# A nanobody against CLUMA_CG000664

The target is CLUMA_CG000664, isoform A, from *Clunio marinus*.

Target sequence: MATPITPDDWKKIELIKIIEKYDVLYRRDKIKEIREKNEAWQMVLAEYRLIDEETDEESCRRLWRIIRGQFVASQPKVYTLAPYLKFLLVSIVPI

Starting nanobody, numbered sequentially along the chain: EVQLVESGGGVVQPGGSLRLSCVASRITSRRRAIAWYRQTPGNQRDWLATILFLGTELYADSVKGRFTVSRDNAKNTVYLQMNSLRPEDTALYYCRDMKTNYWGQGTLVTVSS

Predicted structure:
Amino acid sequence: MATPITPDDWKKIELIKIIEKYDVLYRRDKIKEIREKNEAWQMVLAEYRLIDEETDEESCRRLWRIIRGQFVASQPKVYTLAPYLKFLLVSIVPI
Amino acid sequence: EVQLVESGGGVVQPGGSLRLSCVASRITSRRRAIAWYRQTPGNQRDWLATILFLGTELYADSVKGRFTVSRDNAKNTVYLQMNSLRPEDTALYYCRDMKTNYWGQGTLVTVSS
Repeated sequence: MATPITPDDWKKIELIKIIEKYDVLYRRDKIKEIREKNEAWQMVLAEYRLIDEETDEESCRRLWRIIRGQFVASQPKVYTLAPYLKFLLVSIVPI
Repeated sequence: EVQLVESGGGVVQPGGSLRLSCVASRITSRRRAIAWYRQTPGNQRDWLATILFLGTELYADSVKGRFTVSRDNAKNTVYLQMNSLRPEDTALYYCRDMKTNYWGQGTLVTVSS
């Protein structure tokens, strides 16, 4: 019963796939150093600029916050991008 | 100024299969996000499938399970494998480069007995 994925969602999927590689950005079960998180964001930015050359770190962080917020706020309903966010269900607050 | 050329269209019987190719030239990167669309007269182009820059494959509900998008980066080519074709799949098929928004010229697929 998921809503259709649209072209507006495609860049979000790409960002999600990149962020999944850096668990410091989404694991809640340990205290994370700000330096480690900042380094992870630089890696995310470098890769995401291959897709969206004009983006910056602030924009990437904001987009991630929106996606994560929409995912959490949609529960228990099915969020359109939920299939790409399953790694959050293990690492973030249970529904 | 990327150039995209579709090919592989033709006439096929219902239930048949066809593979379309989208060849990119004049490119600076072999890895591209490419989307397939089709159009019937008097209608807007309908999105069918996309292969994203990182390799994720997306499909419209109307073609899931019948169509498969894939990529051969060595040949700068994206494919659309179409199986179990039906008369309503008859259309002009286009590929689109999602970075530049350039379209190919289209390749005609006709499904009829």

All structures and binding changes here are computed predictions, not measurements.

## A33P and F53I

For this binder, A33P with F53I is predicted to help binding. The binder's Ala33, in CDR1, has no steady partner, whereas proline lies against the target's Trp10. In CDR2, replacing Phe53 with isoleucine trades contact with the target's Leu50 for Trp10, while preserving contact with Ile51 and a backbone hydrogen bond to Glu14.

Both new side chains offer nonpolar surface to the tryptophan ring, a plausible source of the gain, though neither can take sole credit. This variant becomes the template, the best design so far, on which subsequent swaps are made and judged.

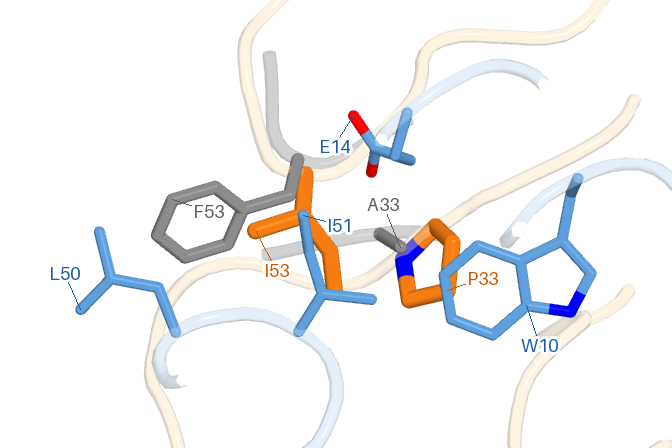
F53I and A33P beside the target's Trp10, Glu14, Leu50 and Ile51, with old side chains gray, new ones orange and target residues blue. Throughout, dashed lines are the polar contacts of just the one model drawn; the discussion ignores those that don't recur across predictions.

## L52R and K99F

Should the binder carry L52R and K99F, its predicted affinity falls sharply. In the template, Leu52 of CDR2 nestles among the target's Trp10, Ile13 and Glu14, while Lys99 of CDR3 touches Trp10 and hydrogen-bonds to the backbone of Ile51. The variant cannot be placed reliably on the target. Arginine may bring charge into a largely greasy site, and phenylalanine cannot donate lysine's side-chain hydrogen bond, but the cause is unresolved. The template stays.

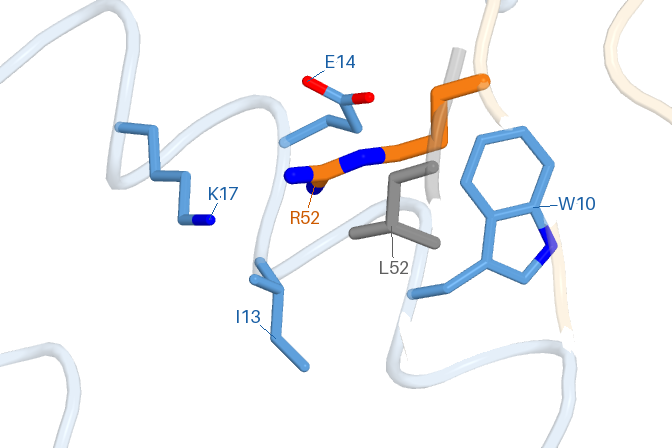
L52R near the target's Trp10, Ile13, Glu14 and Lys17.

## P33M and N101L

Consider P33M with N101L, which tends to leave predicted binding alone. Met33 retains proline's contact with the target's Trp10 and also reaches Glu14. In CDR3, Asn101 only grazes the target's Pro7, and leucine finds no lasting partner. The pose shifts, bringing the binder's Ala35, Trp47 and Thr50 against Trp10 as its Ile53 leaves that ring. These exchanges may cancel, and neither swap is kept.

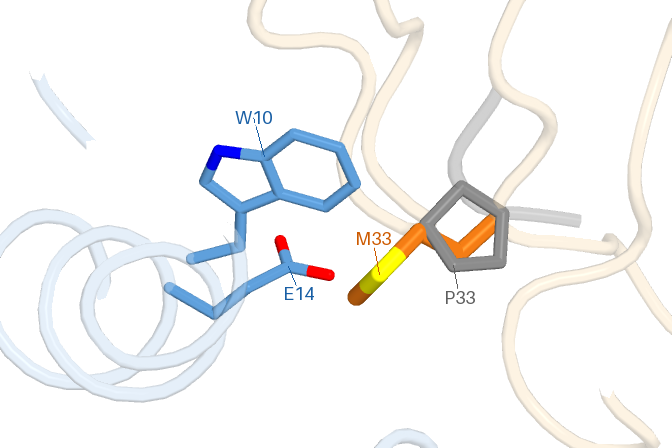
P33M beside the target's Trp10 and Glu14.

## P33A and I53Y

In this variant, P33A and I53Y render the modelled binder far less sticky toward the target. Ala33 merely brushes the target's Trp10, which proline meets properly. Tyr53 also gives up Trp10, although it retains the Glu14 and Ile51 interactions and both touches Leu50 and hydrogen-bonds to its backbone. The binder's Met98 and Lys99 lose interactions with Trp10 too. The new polar bond apparently cannot make up for a looser hold on the tryptophan, and the template stands.

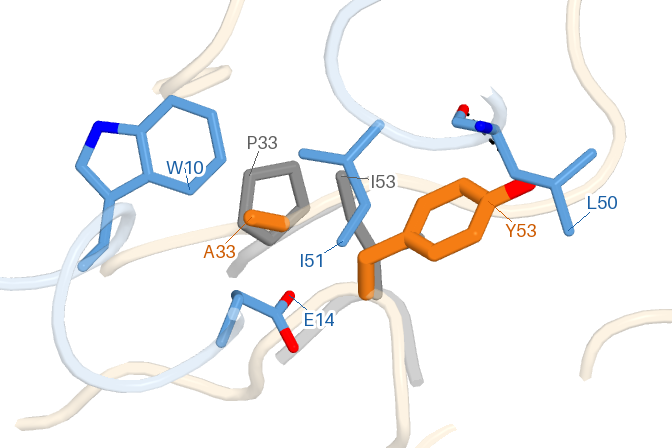
I53Y and P33A with the target's Trp10, Glu14, Leu50 and Ile51.

## I53K and T56S

With the template as the baseline, I53K and T56S greatly lower predicted affinity. The binder's Ile53 sits against the target's Trp10 and Ile51, whereas Thr56, also in CDR2, only skims Lys17. No dependable binding arrangement emerges for the variant. A charged lysine between nonpolar neighbors is the likelier problem, though the serine cannot be excluded. Both swaps are dropped.

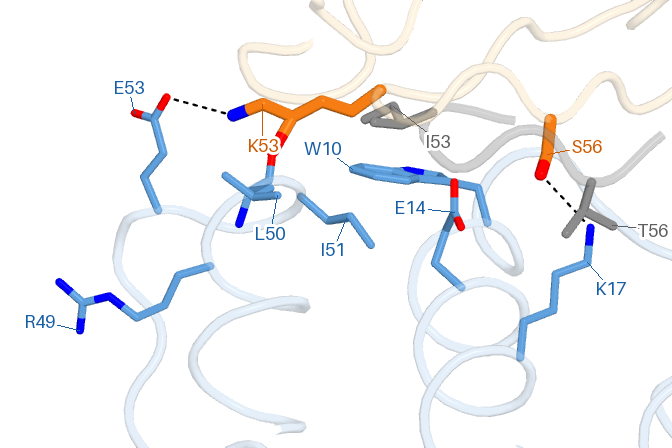
I53K and T56S, with target residues including Trp10, Glu14, Lys17 and Ile51.

## L54K and M98F

For this binder, L54K with M98F is predicted to hinder binding. Leu54 of CDR2 ordinarily lies among the target's Glu14, Ile18, Glu47 and Ile51, with its backbone hydrogen-bonded to Glu14. Met98 of CDR3 touches Pro7 and Trp10 and makes a backbone hydrogen bond to the latter.

The variant docks differently: Lys54 meets the target's Glu36, close to the like-charged Arg35, and Phe98 meets Gln42 and Met43. Added charge or added bulk could each disfavor the original site. Neither swap is retained.

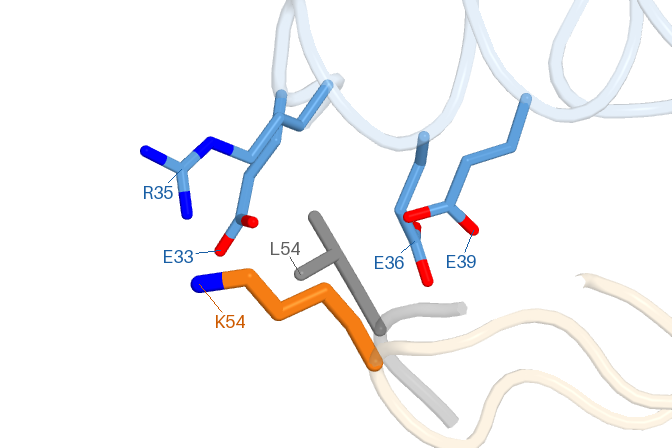
L54K near the target's Glu33, Arg35, Glu36 and Glu39, with the old binder laid onto the new pose.

## L58V and M98L

Should the binder carry L58V and M98L, its affinity is expected to rise. Shortening Leu58 of CDR2 to valine moves its contact from the target's Tyr84 to Ile5. Leu98 keeps methionine's nonpolar contacts with Pro7 and Trp10 and adds Ile5. The binder's Thr50 also reaches Ile5, while its framework Trp47 moves from Ile5 to Ala2 and Pro4.

A closer fit along the target's N-terminal loop seems to outweigh the losses, which include the binder's Leu52 contact with Trp10 and its Lys99 hydrogen bond. The swaps enter the template together, their separate contributions unknown.

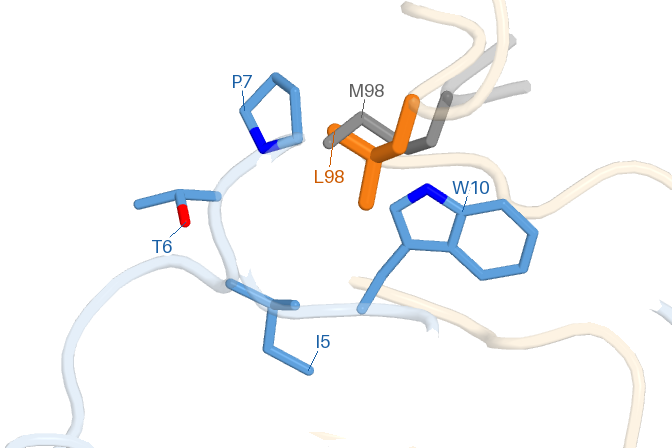
M98L beside the target's Ile5, Thr6, Pro7 and Trp10.

## V58I and R96Y

Consider V58I with R96Y, which makes little difference to computed binding. Ile58 keeps valine's contact with the target's Ile5 and extends to Ala2. In CDR3, tyrosine rests against the target's Pro7 just as Arg96 does. Both replacements preserve the existing packing, which may explain the tolerance. The template is unchanged.

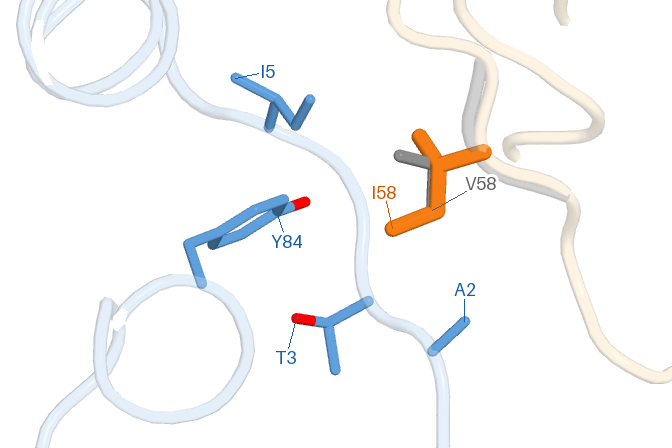
V58I among the target's Ala2, Thr3, Ile5 and Tyr84.

## L52F

Here, L52F renders the binder much less sticky in the prediction. The template's Leu52 now touches the target's Ile5, Ile13 and Glu14, and phenylalanine exchanges Ile5 for Trp10. Meanwhile, the binder's Thr50 loses Ile5, and its Trp47 loses Ala2 and Thr3. Hydrophobicity alone is evidently insufficient, since the larger, rigid ring seems to disturb the fit against the N-terminal loop. Leucine stays.

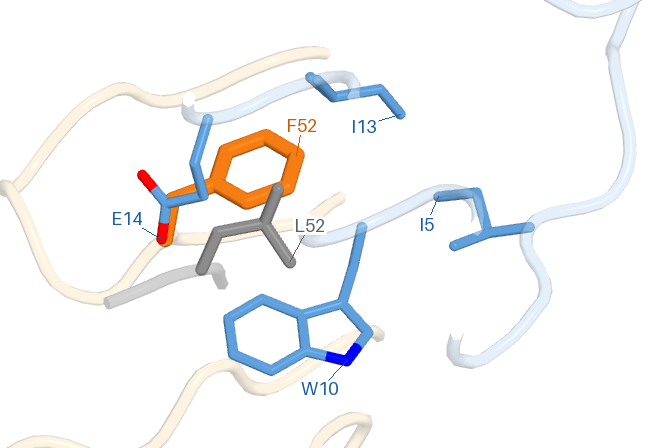
L52F among the target's Ile5, Trp10, Ile13 and Glu14.

## L54N and L98W

Relative to the template, L54N and L98W lower predicted affinity steeply. The variant has no trustworthy placement, so its contacts cannot be read. Asparagine would put a polar amide where Leu54 meets the target's Ile18 and Ile51. Tryptophan might crowd the space that Leu98 occupies beside the target's Ile5, Pro7 and Trp10. Either could be responsible, and both leucines remain.

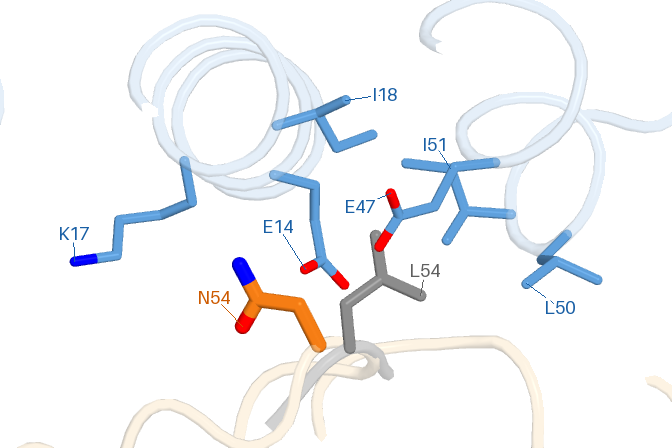
L54N near the target's Glu14, Ile18, Glu47 and Ile51, with the variant laid onto the earlier design's pose.

## I53H and L54R

For this binder, I53H with L54R is predicted to hinder binding severely. His53 keeps isoleucine's interactions with the target's Glu14 and Ile51 but loses Trp10. Arg54 gives up leucine's packing and backbone hydrogen bond and approaches the target's Lys21, another positive charge. As the pose shifts, the binder's Trp47 slides from Ala2, Thr3 and Pro4 to Ile5 and Pro7. Lost nonpolar contact and repulsion probably both contribute, and the pair is set aside.

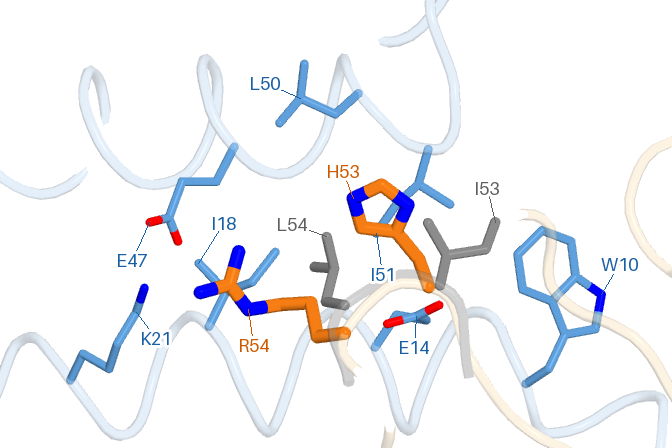
L54R and I53H, with target residues including Trp10, Glu14, Ile18, Lys21 and Ile51.

## L54K

Should the binder carry L54K alone, its predicted affinity falls. Lys54 still touches the target's Ile18 and Ile51 and forms a salt bridge with Glu47. However, it lies near the target's Lys21 and lacks leucine's backbone hydrogen bond to Glu14. The pose shifts, and the binder's Trp47 again leaves Ala2, Thr3 and Pro4. A salt bridge apparently does not repay a poorer fit with a like charge nearby, so Leu54 is kept.

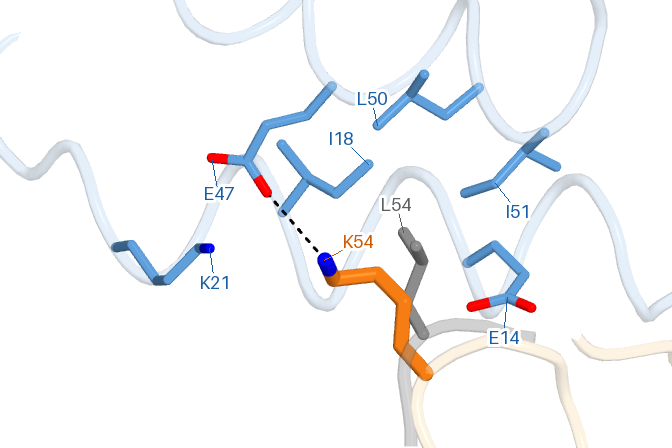
L54K with the target's Glu14, Ile18, Lys21, Glu47 and Ile51.

## I53E

Consider I53E, which greatly worsens modelled binding. Glutamate preserves the contact with the target's Ile51 and the backbone hydrogen bond to Glu14, but it loses Trp10 and places its negative charge near that same Glu14. The binder's Trp47 also releases Ala2, Thr3 and Pro4. The hydrogen bond needs no particular side chain, so isoleucine's advantage probably lies in covering Trp10 without introducing charge. The template keeps Ile53.

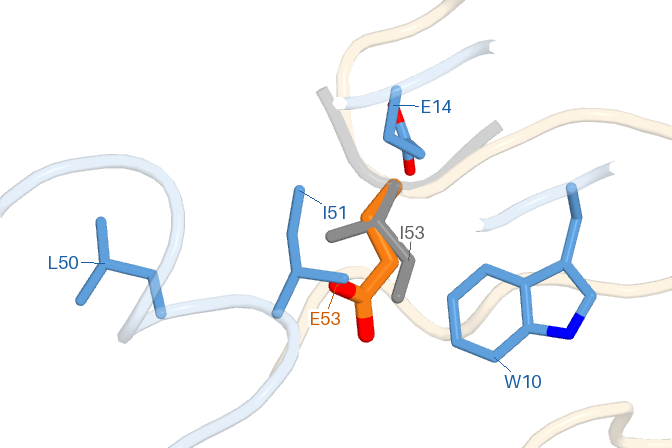
I53E beside the target's Trp10, Glu14, Leu50 and Ile51.

## T56F and Y59V

In this variant, T56F and Y59V leave the binder about as sticky as before, by prediction. Where Thr56 hardly meets the target's Lys17, phenylalanine spreads across Ile5, Ile13, Lys17 and Tyr84. At position 59, also in CDR2, tyrosine and valine alike make only glancing contact with the target's Ala2. The contacts do not explain why the extra packing brings no gain, and neither swap is adopted.

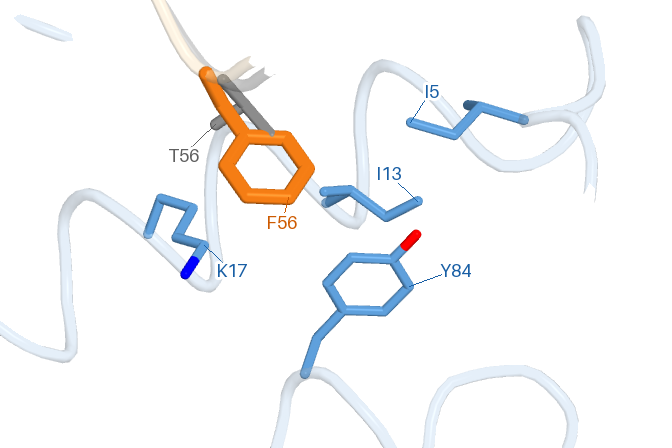
T56F among the target's Ile5, Ile13, Lys17 and Tyr84.

## L98S

Against the template, L98S lowers computed affinity by a wide margin. Leu98 touches the target's Ile5, Pro7 and Trp10, whereas serine holds no steady contact. The pose shifts, and although the binder's Thr50 and Leu52 pick up Trp10, its Trp47 loses Ala2, Thr3 and Pro4. A small polar side chain presumably cannot fill this nonpolar corner, so leucine remains.

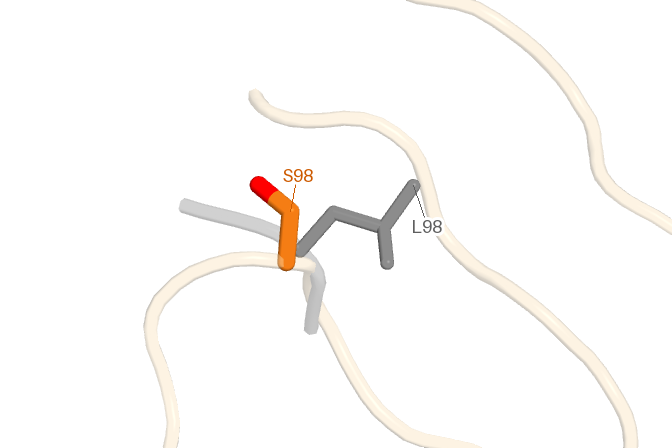
L98S, with the old binder laid onto the new pose and no target residue close enough to be drawn.

## L54W

For this binder, L54W is expected to hinder binding. Tryptophan touches only the target's Leu50, giving up leucine's contacts with Glu14, Ile18, Glu47 and Ile51, along with the backbone hydrogen bond. The binder's Trp47 also trades Ala2, Thr3 and Pro4 for Pro7. Together with the lysine result, this suggests that the site selects for leucine's size and shape as well as its neutrality. The swap is not kept.

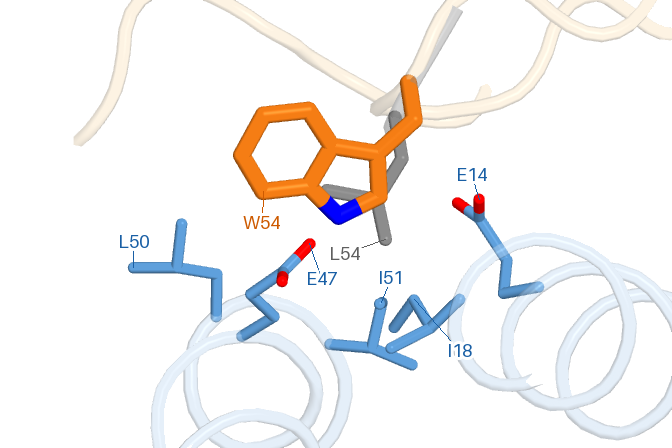
L54W near the target's Glu14, Ile18, Glu47, Leu50 and Ile51.

## K99R

Should the binder carry K99R, its predicted affinity rises. The template's Lys99 rests against the target's Trp10. Arginine keeps that contact and restores a hydrogen bond to the backbone of Ile51, perhaps helped by its longer reach and broad guanidinium group. The gain comes despite the nearby positive charge of the target's Lys11 and a lost contact between the binder's Val58 and the target's Ile5. Arg99 joins the template.

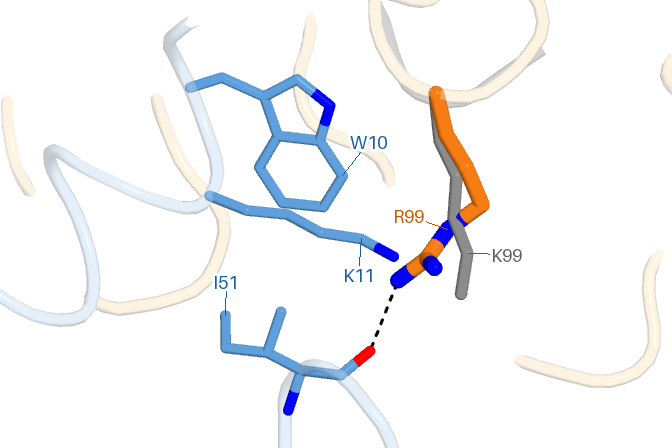
K99R beside the target's Trp10, Lys11 and Ile51.

## The resulting design

The best design overall carries A33P, F53I, L58V, M98L and K99R. It is predicted to bind far better than the starting nanobody, with moderate confidence in the modelled interface.

Final sequence: EVQLVESGGGVVQPGGSLRLSCVASRITSRRRPIAWYRQTPGNQRDWLATILILGTEVYADSVKGRFTVSRDNAKNTVYLQMNSLRPEDTALYYCRDLRTNYWGQGTLVTVSS

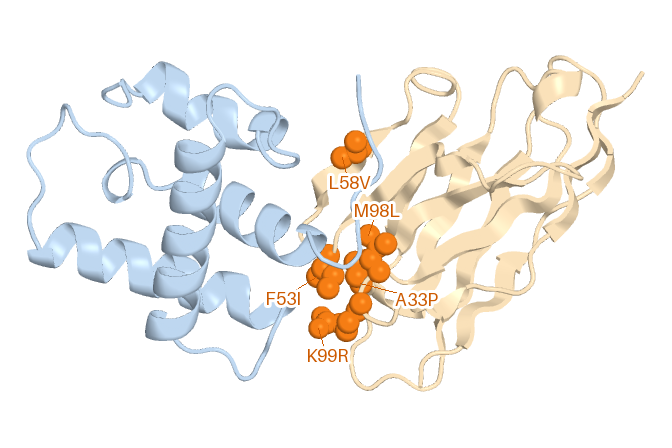
The whole final complex, with the target pale blue, the binder pale orange and side chains that differ from the start shown as orange spheres.

## What the target asks of a binder

The predictions favor surrounding the target's Trp10 with modestly sized nonpolar side chains, namely the binder's Pro33, Ile53 and Leu98. They also favor arginine at binder position 99, which touches that ring while hydrogen-bonding to the target's Ile51 backbone.

In CDR2, the preferred run is Leu52, Ile53 and Leu54. These cover the target's Ile5, Ile13, Ile18 and Ile51, with the backbones of 53 and 54 bonded to Glu14. The binder's Trp47, Thr50 and Leu98 hold the target's N-terminal loop, and Trp47's contacts there recede in many of the weaker predicted binders.

The predictions argue against charge at binder positions 53 and 54, large rings at 52 and 54, and a small polar residue at 98. Positions 56, 58, 59, 96 and 101 appear more permissive, although they vary only in paired swaps. Throughout, preserving the fit around the target's Trp10 and Ile5 seems to matter more than adding contacts.